A tyrosine at the end of a helix, next to a patch of leucines edged with charged and polar side chains, marked this site on an NTP-binding protein from Sutterellaceae. The sequence may represent a single domain.

Target: MKIDQETVTFEDIGHWEELAKRALGQSDAVFDCSGVRNADSALLALILKWLQQAQQQKLQAKIVNLPEGMWSLAKLYGVRELIRPYCEKTSTAQI

Starting nanobody: QVQLQESGGGLVQAGGSLRLSCAASGNTFLNFIRGWYRQAPGKEREFVAAIFSDGGTFYADSVKGRFTISRDNAKNTVYLQMNSLKPEDTAVYYCASLLTMYWGQGTQVTVSS

A model of the two together, with the target as the first chain:
Amino acid sequence: MKIDQETVTFEDIGHWEELAKRALGQSDAVFDCSGVRNADSALLALILKWLQQAQQQKLQAKIVNLPEGMWSLAKLYGVRELIRPYCEKTSTAQI
Amino acid sequence: QVQLQESGGGLVQAGGSLRLSCAASGNTFLNFIRGWYRQAPGKEREFVAAIFSDGGTFYADSVKGRFTISRDNAKNTVYLQMNSLKPEDTAVYYCASLLTMYWGQGTQVTVSS
């Protein structure tokens, strides 16, 4: 699943929730944040829902291109260690 | 404003069970994710379990198969059923409305060997 908006809002959350469920049902367990430029709590909420759906379906979830600001927000909300195991990051992905 | 109140903590023998409750009051407009954290003495607070508004659940690996989170939307209350308790489950348990920065005051769970 790829986010095609620069900013995810709480008004969008119901729409993205439904898309996450359908995308996983189609066997794509990759959540791609490359289109997002503004890290916020709405994106974090969507990521958590994605992980919950992947766990329920017993899929190997993967998050790619997590915005750098998201780590600070994830720490603030106490969910950083929850999402960290699913984040794929090569040493060259940032360069 | 969301106000969160935990109850149901106490002293229990290893192998026993407890059920924690978390009642929420006030304006809970964005109550997307409710959950439980715990903090043992000298340790960082850690995630335990979460439940989404649609009923979906998510658990830390350390509690899978032993703990069950549930919710009653009519009462605006979240529950944590803790079975097969171990001394390492001893902690202050906090309920939270995730991504809103609201936490309860905590309830002590002590598991004796």

All structures and outcomes here were predicted computationally, and none was tested by experiment. Numbering runs sequentially along each chain, not by an antibody scheme. Changed residues are always the nanobody's, and the residues they touch are the target's.

At the start, the nanobody's three CDR loops covered the helical face around target Leu48. Its framework Tyr37 hydrogen-bonded to the backbone of that tyrosine, Tyr77, and of Gly78.

The first candidate changed Phe52 to Lys, Gly56 to Tyr and Thr100 to Pro. Phe52 had rested on Leu48, Lys49 and Gln52, while Gly56 grazed Gln52 and Thr100 grazed Tyr77. Predicted binding was far weaker, with no reliable placement of the nanobody. A positive charge beside Lys49 may have hurt, as may a proline constraining CDR3.

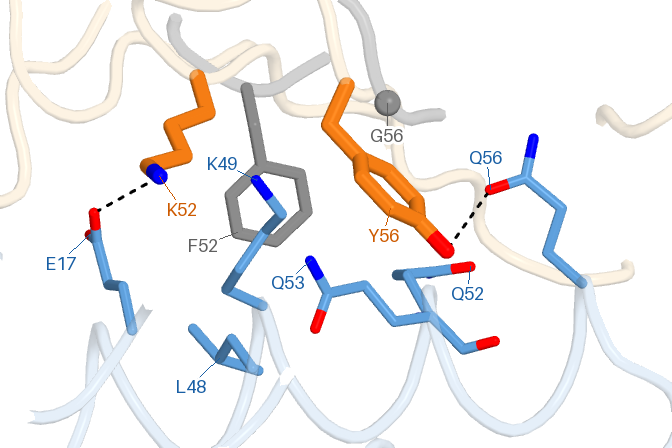
Phe52 to Lys and Gly56 to Tyr near target Leu48, Lys49 and Gln52, with old side chains gray, new ones orange and the target blue. Throughout, dashed lines are the polar contacts of just the one model drawn; the text goes by what most predictions agree on, which may be fewer bonds.

Next came Asp54 to Trp in CDR2. The aspartate had formed salt bridges with Lys21 and Lys49, though it lay near the like-charged Glu17. The predicted effect was strongly negative, and the pose became uncertain. Trading paired charges for a bulky ring probably suited this charged edge poorly.

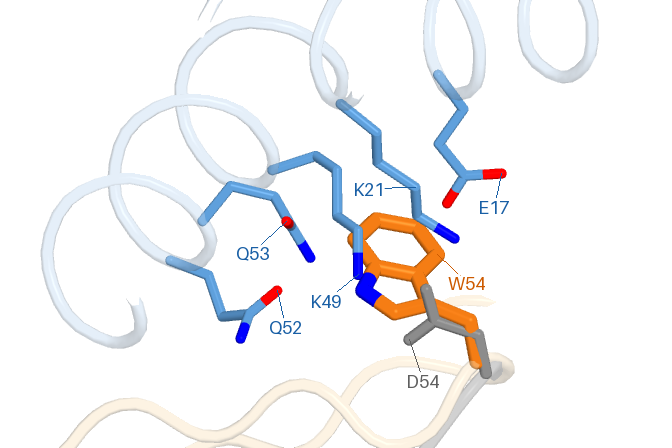
Asp54 to Trp, overlaid on the earlier pose, near target Glu17, Lys21 and Lys49.

Phe52 to Leu shrank the side chain lying across Leu48, Lys49 and Gln52. This was predicted to be harmless, without improving on the running best. Leucine kept Leu48 and Gln52, and the nanobody's Phe32 picked up Lys49, perhaps compensating.

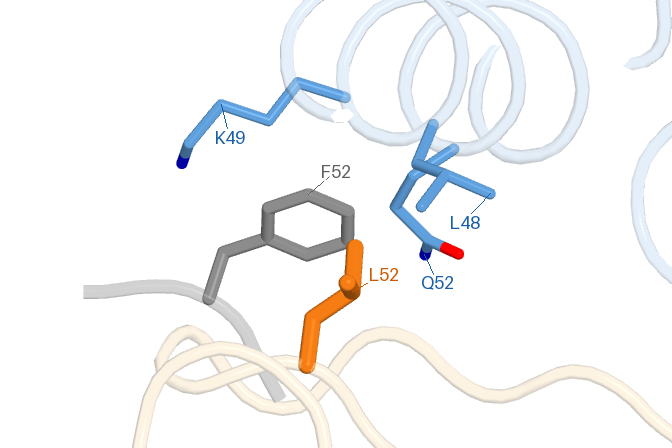
Phe52 to Leu beside target Leu48, Lys49 and Gln52.

Gly56 to Phe put a ring where there had been only a glancing contact with Gln52. The candidate was predicted to bind more weakly. The ring reached Lys49 and Gln52, so added contact was not enough; it may have been too bulky for this polar rim.

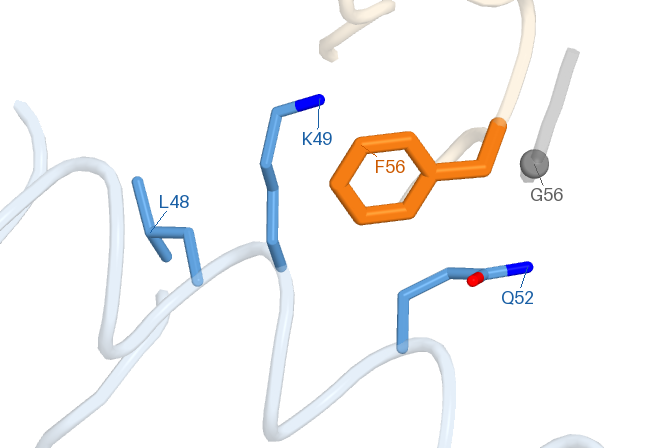
Gly56 to Phe near target Lys49 and Gln52.

Gly56 to Ser was paired with Thr100 to Ile, replacing residues that brushed Gln52 and Tyr77, respectively. Predicted binding was essentially unchanged, and neither was kept. Serine hydrogen-bonded to Lys49 and Gln52, and isoleucine leaned on Tyr77. Exposed hydrogen bonds often gain little because they replace bonds to water.

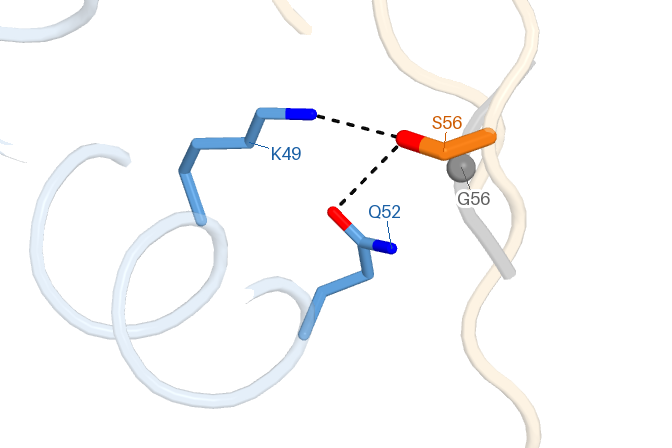
Gly56 to Ser beside target Lys49 and Gln52.

Another candidate combined Phe32 to Tyr in CDR1 with Leu99 to Phe in CDR3. Phe32 had touched Glu17 and Ala45, and Leu99 had sat among Leu44, Ala45, Leu48 and Tyr77. The pair was expected to enhance affinity and became the running best. Tyr32 added a hydrogen bond to Glu17 and a contact with Ile13, while Phe99 kept the leucine's partners and reached Ser41. A polar partner for the acid, fuller coverage of the hydrophobic patch, or both could account for it.

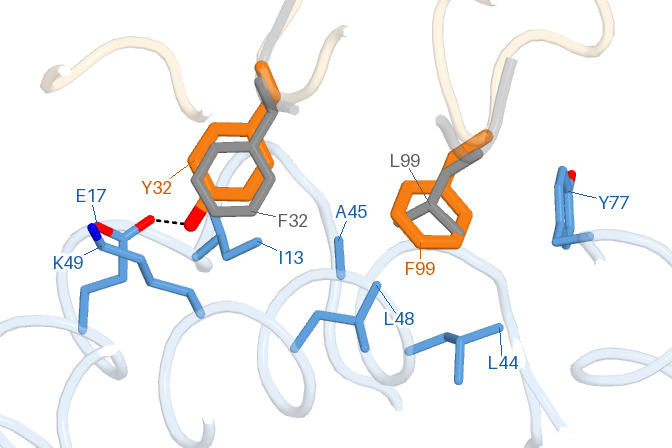
Phe32 to Tyr and Leu99 to Phe among target Ile13, Glu17, Leu44, Leu48 and Tyr77.

On that background, Gly56 went to Arg and Met101 to Leu. The glycine had skimmed Lys49 and Gln52, and the methionine had lain against Leu76 and Tyr77. Together they were predicted to be very harmful, leaving no trustworthy pose. Repulsion between arginine and Lys49 was plausible, but the leucine could not be cleared.

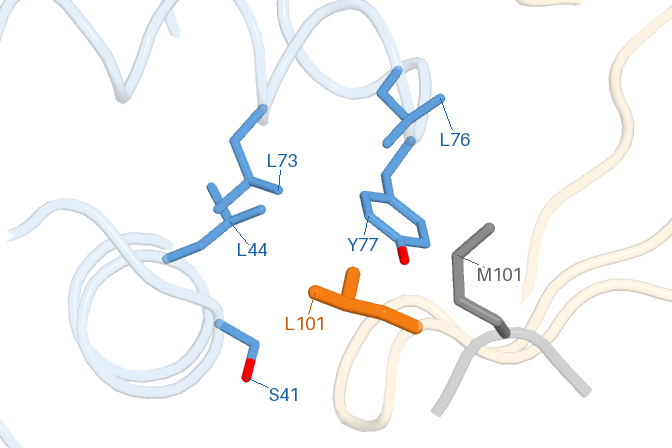
Met101 to Leu near target Leu76 and Tyr77.

Ser53 to Lys altered a CDR2 residue with no consistent target contact. The predicted effect was neutral, and it was not retained. The lysine found no lasting partner either, presumably facing solvent.

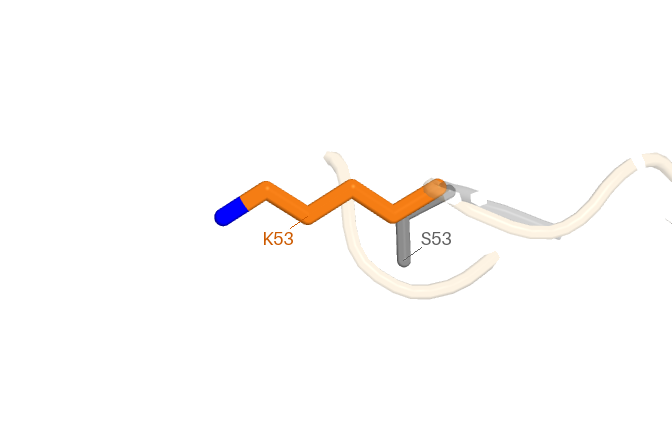
Ser53 to Lys, with no target residue close enough to draw.

Phe58 to Pro, Leu98 to Asn and Phe99 to Ser came together. Phe58 had covered Leu51, Gln52, Gln55 and Leu82, Leu98 had grazed Leu48, and Phe99 had occupied the patch between Leu44 and Tyr77. The candidate was predicted to bind far more weakly and could not be placed with confidence. Removing both rings probably stripped away much of the hydrophobic interface.

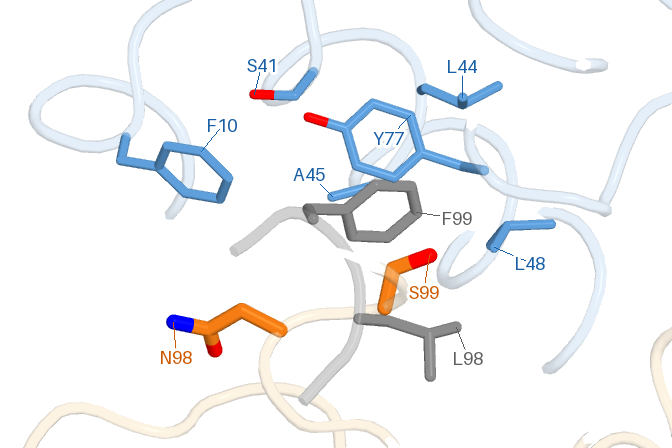
Leu98 to Asn and Phe99 to Ser, overlaid on the earlier pose, near target Ser41, Leu44, Leu48 and Tyr77.

Leu98 to Asn then appeared with Gly56 to Val and Met101 to Asp. Leu98 had lightly touched Leu48, Gly56 had skimmed Lys49 and Gln52, and Met101 had met Leu76 and Tyr77. Predicted binding was stronger, and all three entered the running best. Val56 settled against Lys49 and Gln52, Asn98 touched Phe10 and hydrogen-bonded to Ser41, and Asp101 hydrogen-bonded to Tyr77. Polar partners for the hydroxyls bordering the patch may have helped, though no change could be credited alone.

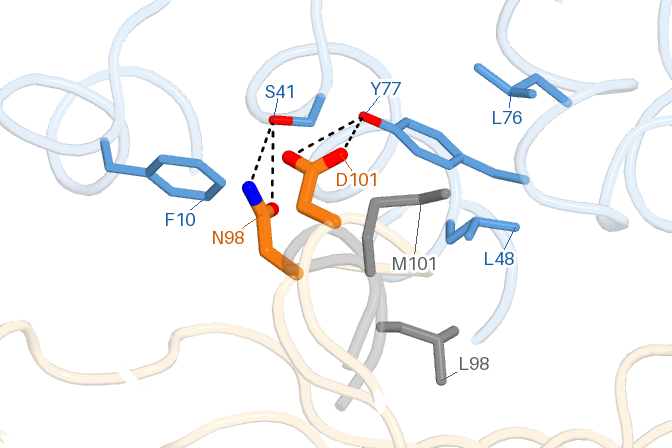
Leu98 to Asn and Met101 to Asp near target Phe10, Ser41 and Tyr77.

Phe52 to Trp enlarged a ring that by now contacted Ala45, Leu48 and Lys49. It was predicted to be helpful and was carried forward. Tryptophan held Leu48 and Lys49 and hydrogen-bonded to the Ala45 backbone, while the nanobody's Ile33 gained contact with Ala45. The indole NH, a donor that phenylalanine and leucine lack, likely made the difference.

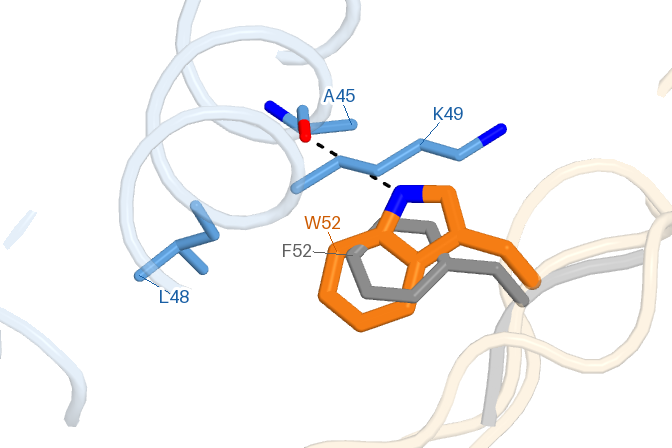
Phe52 to Trp against target Ala45, Leu48 and Lys49.

The next candidate changed Tyr32 to Phe, Asn98 to Trp and Thr100 to Val. Tyr32 had hydrogen-bonded to Glu17 and Asn98 to Ser41, while Thr100 had rested on Tyr77. This was expected to reduce affinity sharply, and no dependable pose emerged. Losing those polar groups, or crowding by the tryptophan, could have been responsible.

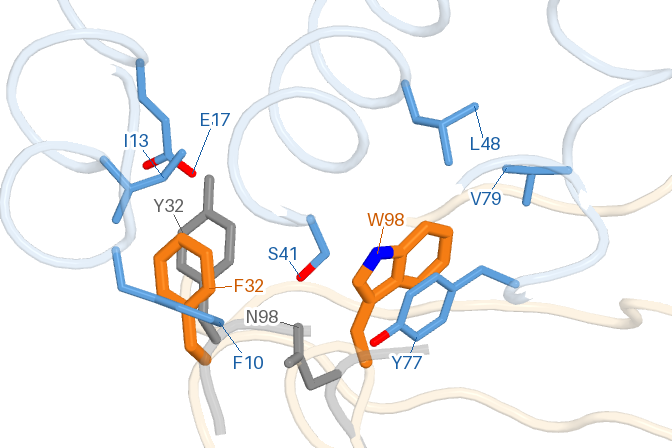
Tyr32 to Phe and Asn98 to Trp near target Phe10, Glu17 and Ser41.

Thr57 to Gln lengthened a residue at the fringe of Gln52. Predicted binding held level, so threonine stayed. The glutamine was just as marginal, apparently adding no useful interaction.

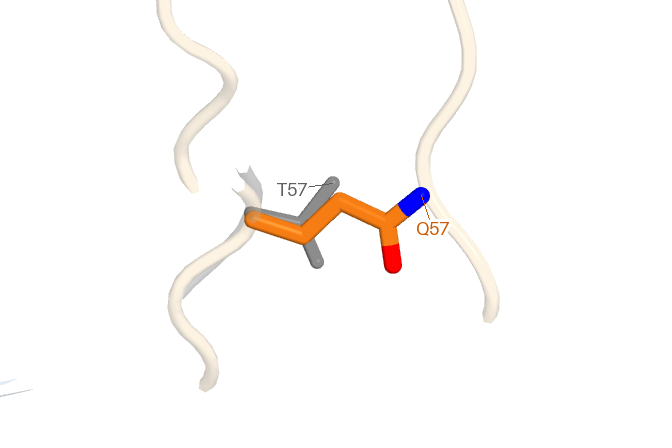
Thr57 to Gln, with no target residue within drawing range.

Phe58 to Leu was combined with Phe99 to Val. Phe58 had touched Leu48, Leu51, Gln52 and Leu82, and Phe99 had spanned Ser41, Leu44, Ala45, Leu48, Tyr77 and Val79. The predicted effect was heavily negative. Leu58 lost Leu51 and Leu82, and Val99 lost Leu44, Leu48 and Val79. Hydrogen bonds from the nanobody's Tyr37 and Asn98 also went, suggesting that poorer filling disturbed the neighbors.

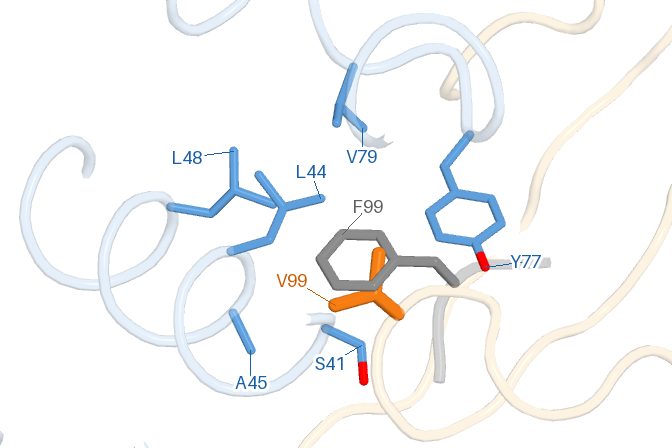
Phe99 to Val among target Leu44, Leu48, Tyr77 and Val79.

Phe99 to Val was also tried with Trp52 to Phe, replacing the ring in the hydrophobic patch and the indole bonded to Ala45. Predicted binding was again much weaker. Phe52 kept Leu48 and Lys49 without the backbone bond, and Val99 fell short of Leu48 and Val79. The shared valine was the natural suspect, although undoing the tryptophan probably contributed.

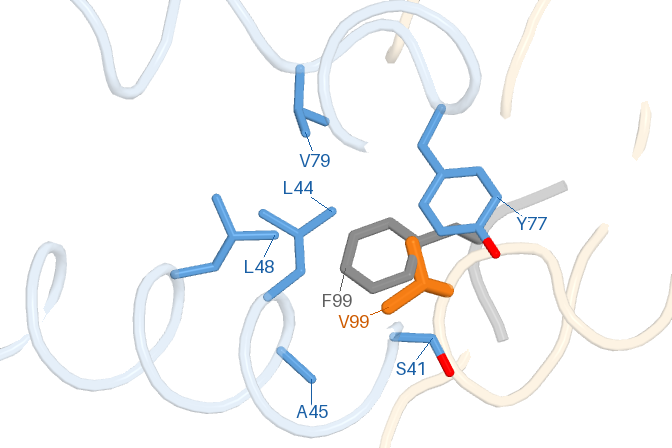
Phe99 to Val near target Ala45, Leu48 and Val79.

Phe58 to Leu was then made alone, at the contact with Leu48, Leu51, Gln52 and Leu82. It was predicted to be harmless but offered no gain, so it was dropped. Leucine retained Leu48 and Leu82, which apparently sufficed. That pointed to Val99 as the main cost when the two were combined.

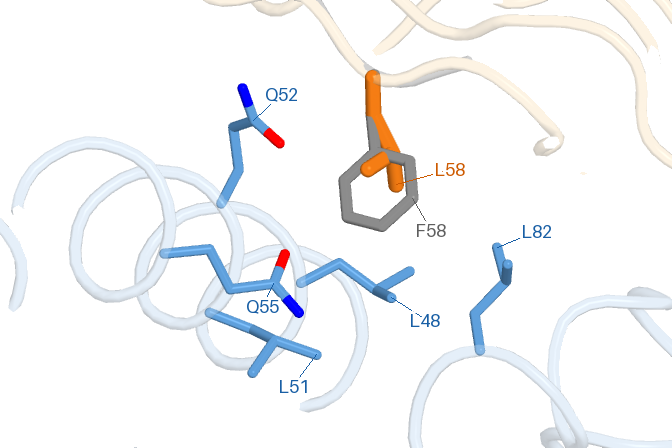
Phe58 to Leu near target Leu48, Leu51 and Leu82.

In CDR1, Phe29 to Tyr accompanied Tyr32 to Arg. Phe29 had no persistent contact, whereas Tyr32 had touched Phe10, Ile13 and Ala45 and hydrogen-bonded to Glu17. The candidate was predicted to bind much more weakly. Tyr29 stayed clear of the target, and Arg32 engaged only Phe10, including a backbone hydrogen bond. The arginine made no salt bridge with Glu17 and was the likelier cause.

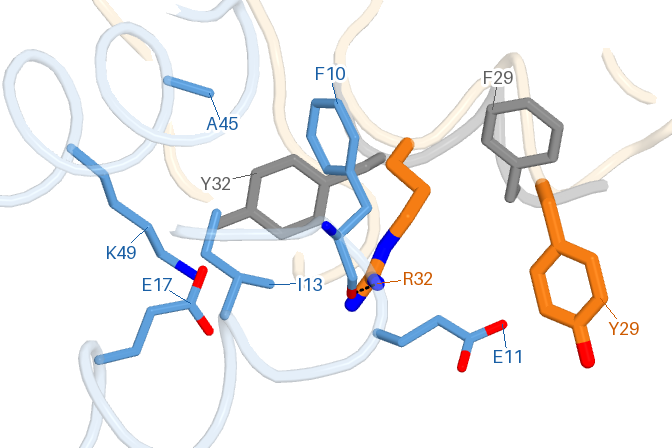
Phe29 to Tyr and Tyr32 to Arg near target Phe10, Ile13 and Glu17.

Tyr32 to Leu came with Thr57 to Lys, replacing the partner of Glu17 and a residue just within reach of Gln52. The pair was expected to reduce affinity greatly. Leu32 kept Phe10 and Ile13 but lost Glu17 and Ala45, while Lys57 stayed peripheral. Hydrophobicity alone seemed a poor substitute for tyrosine's reach and hydroxyl, though the lysine may have contributed.

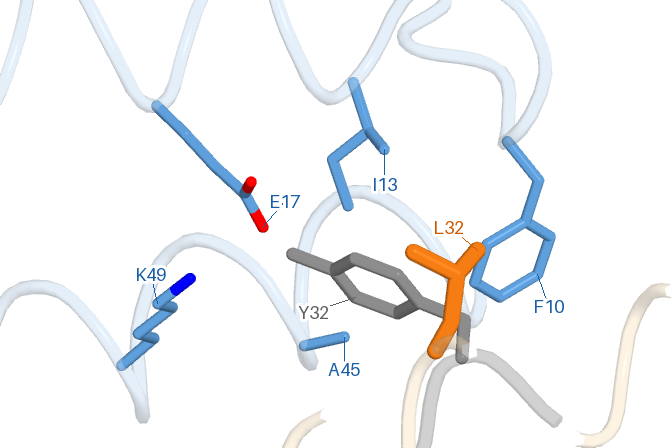
Tyr32 to Leu near target Phe10, Ile13, Glu17 and Ala45.

The overall best carried Tyr32, Trp52, Val56, Asn98, Phe99 and Asp101. It was predicted to bind far more tightly than the starting nanobody, with a confidently modelled interface.

Final nanobody: QVQLQESGGGLVQAGGSLRLSCAASGNTFLNYIRGWYRQAPGKEREFVAAIWSDGVTFYADSVKGRFTISRDNAKNTVYLQMNSLKPEDTAVYYCASNFTDYWGQGTQVTVSS

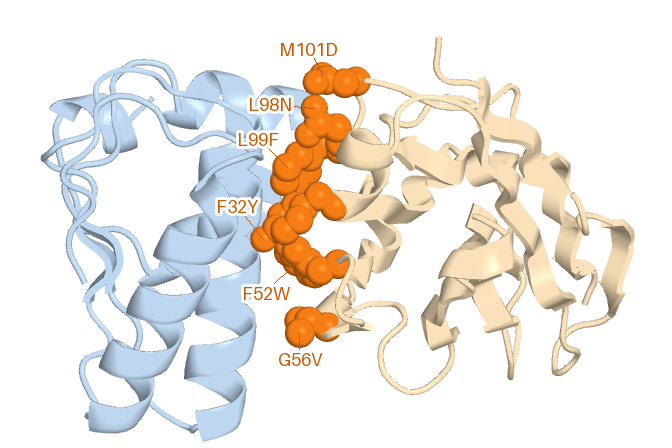
The final complex, with the target pale blue, the nanobody pale orange and the changed side chains as orange spheres.

The predictions favored a well-filled hydrophobic center ringed by matched polar groups. On the nanobody, that meant a large hydrophobic side chain at 99, preferably phenylalanine, over the target's Leu44, Leu48, Tyr77 and Val79. Tryptophan at 52 covered Leu48 and bonded to the Ala45 backbone, tyrosine at 32 linked Phe10 and Ile13 with Glu17, and aspartate at 54 paired with Lys49. Position 58 accepted phenylalanine or leucine against Leu48 and Leu82, while framework Tyr37 and Phe47 held the stretch from target Tyr77 to Leu82.

Valine at 56, asparagine at 98 facing Ser41 and aspartate at 101 facing Tyr77 were favored as a group. The changes made singly at 53 and 57 offered nothing. The predictions argued against tryptophan at 54 and phenylalanine at 56 and, on evidence from combined changes, against small residues at 99, replacing the tyrosine at 32, and positive charges beside the target's Lys49.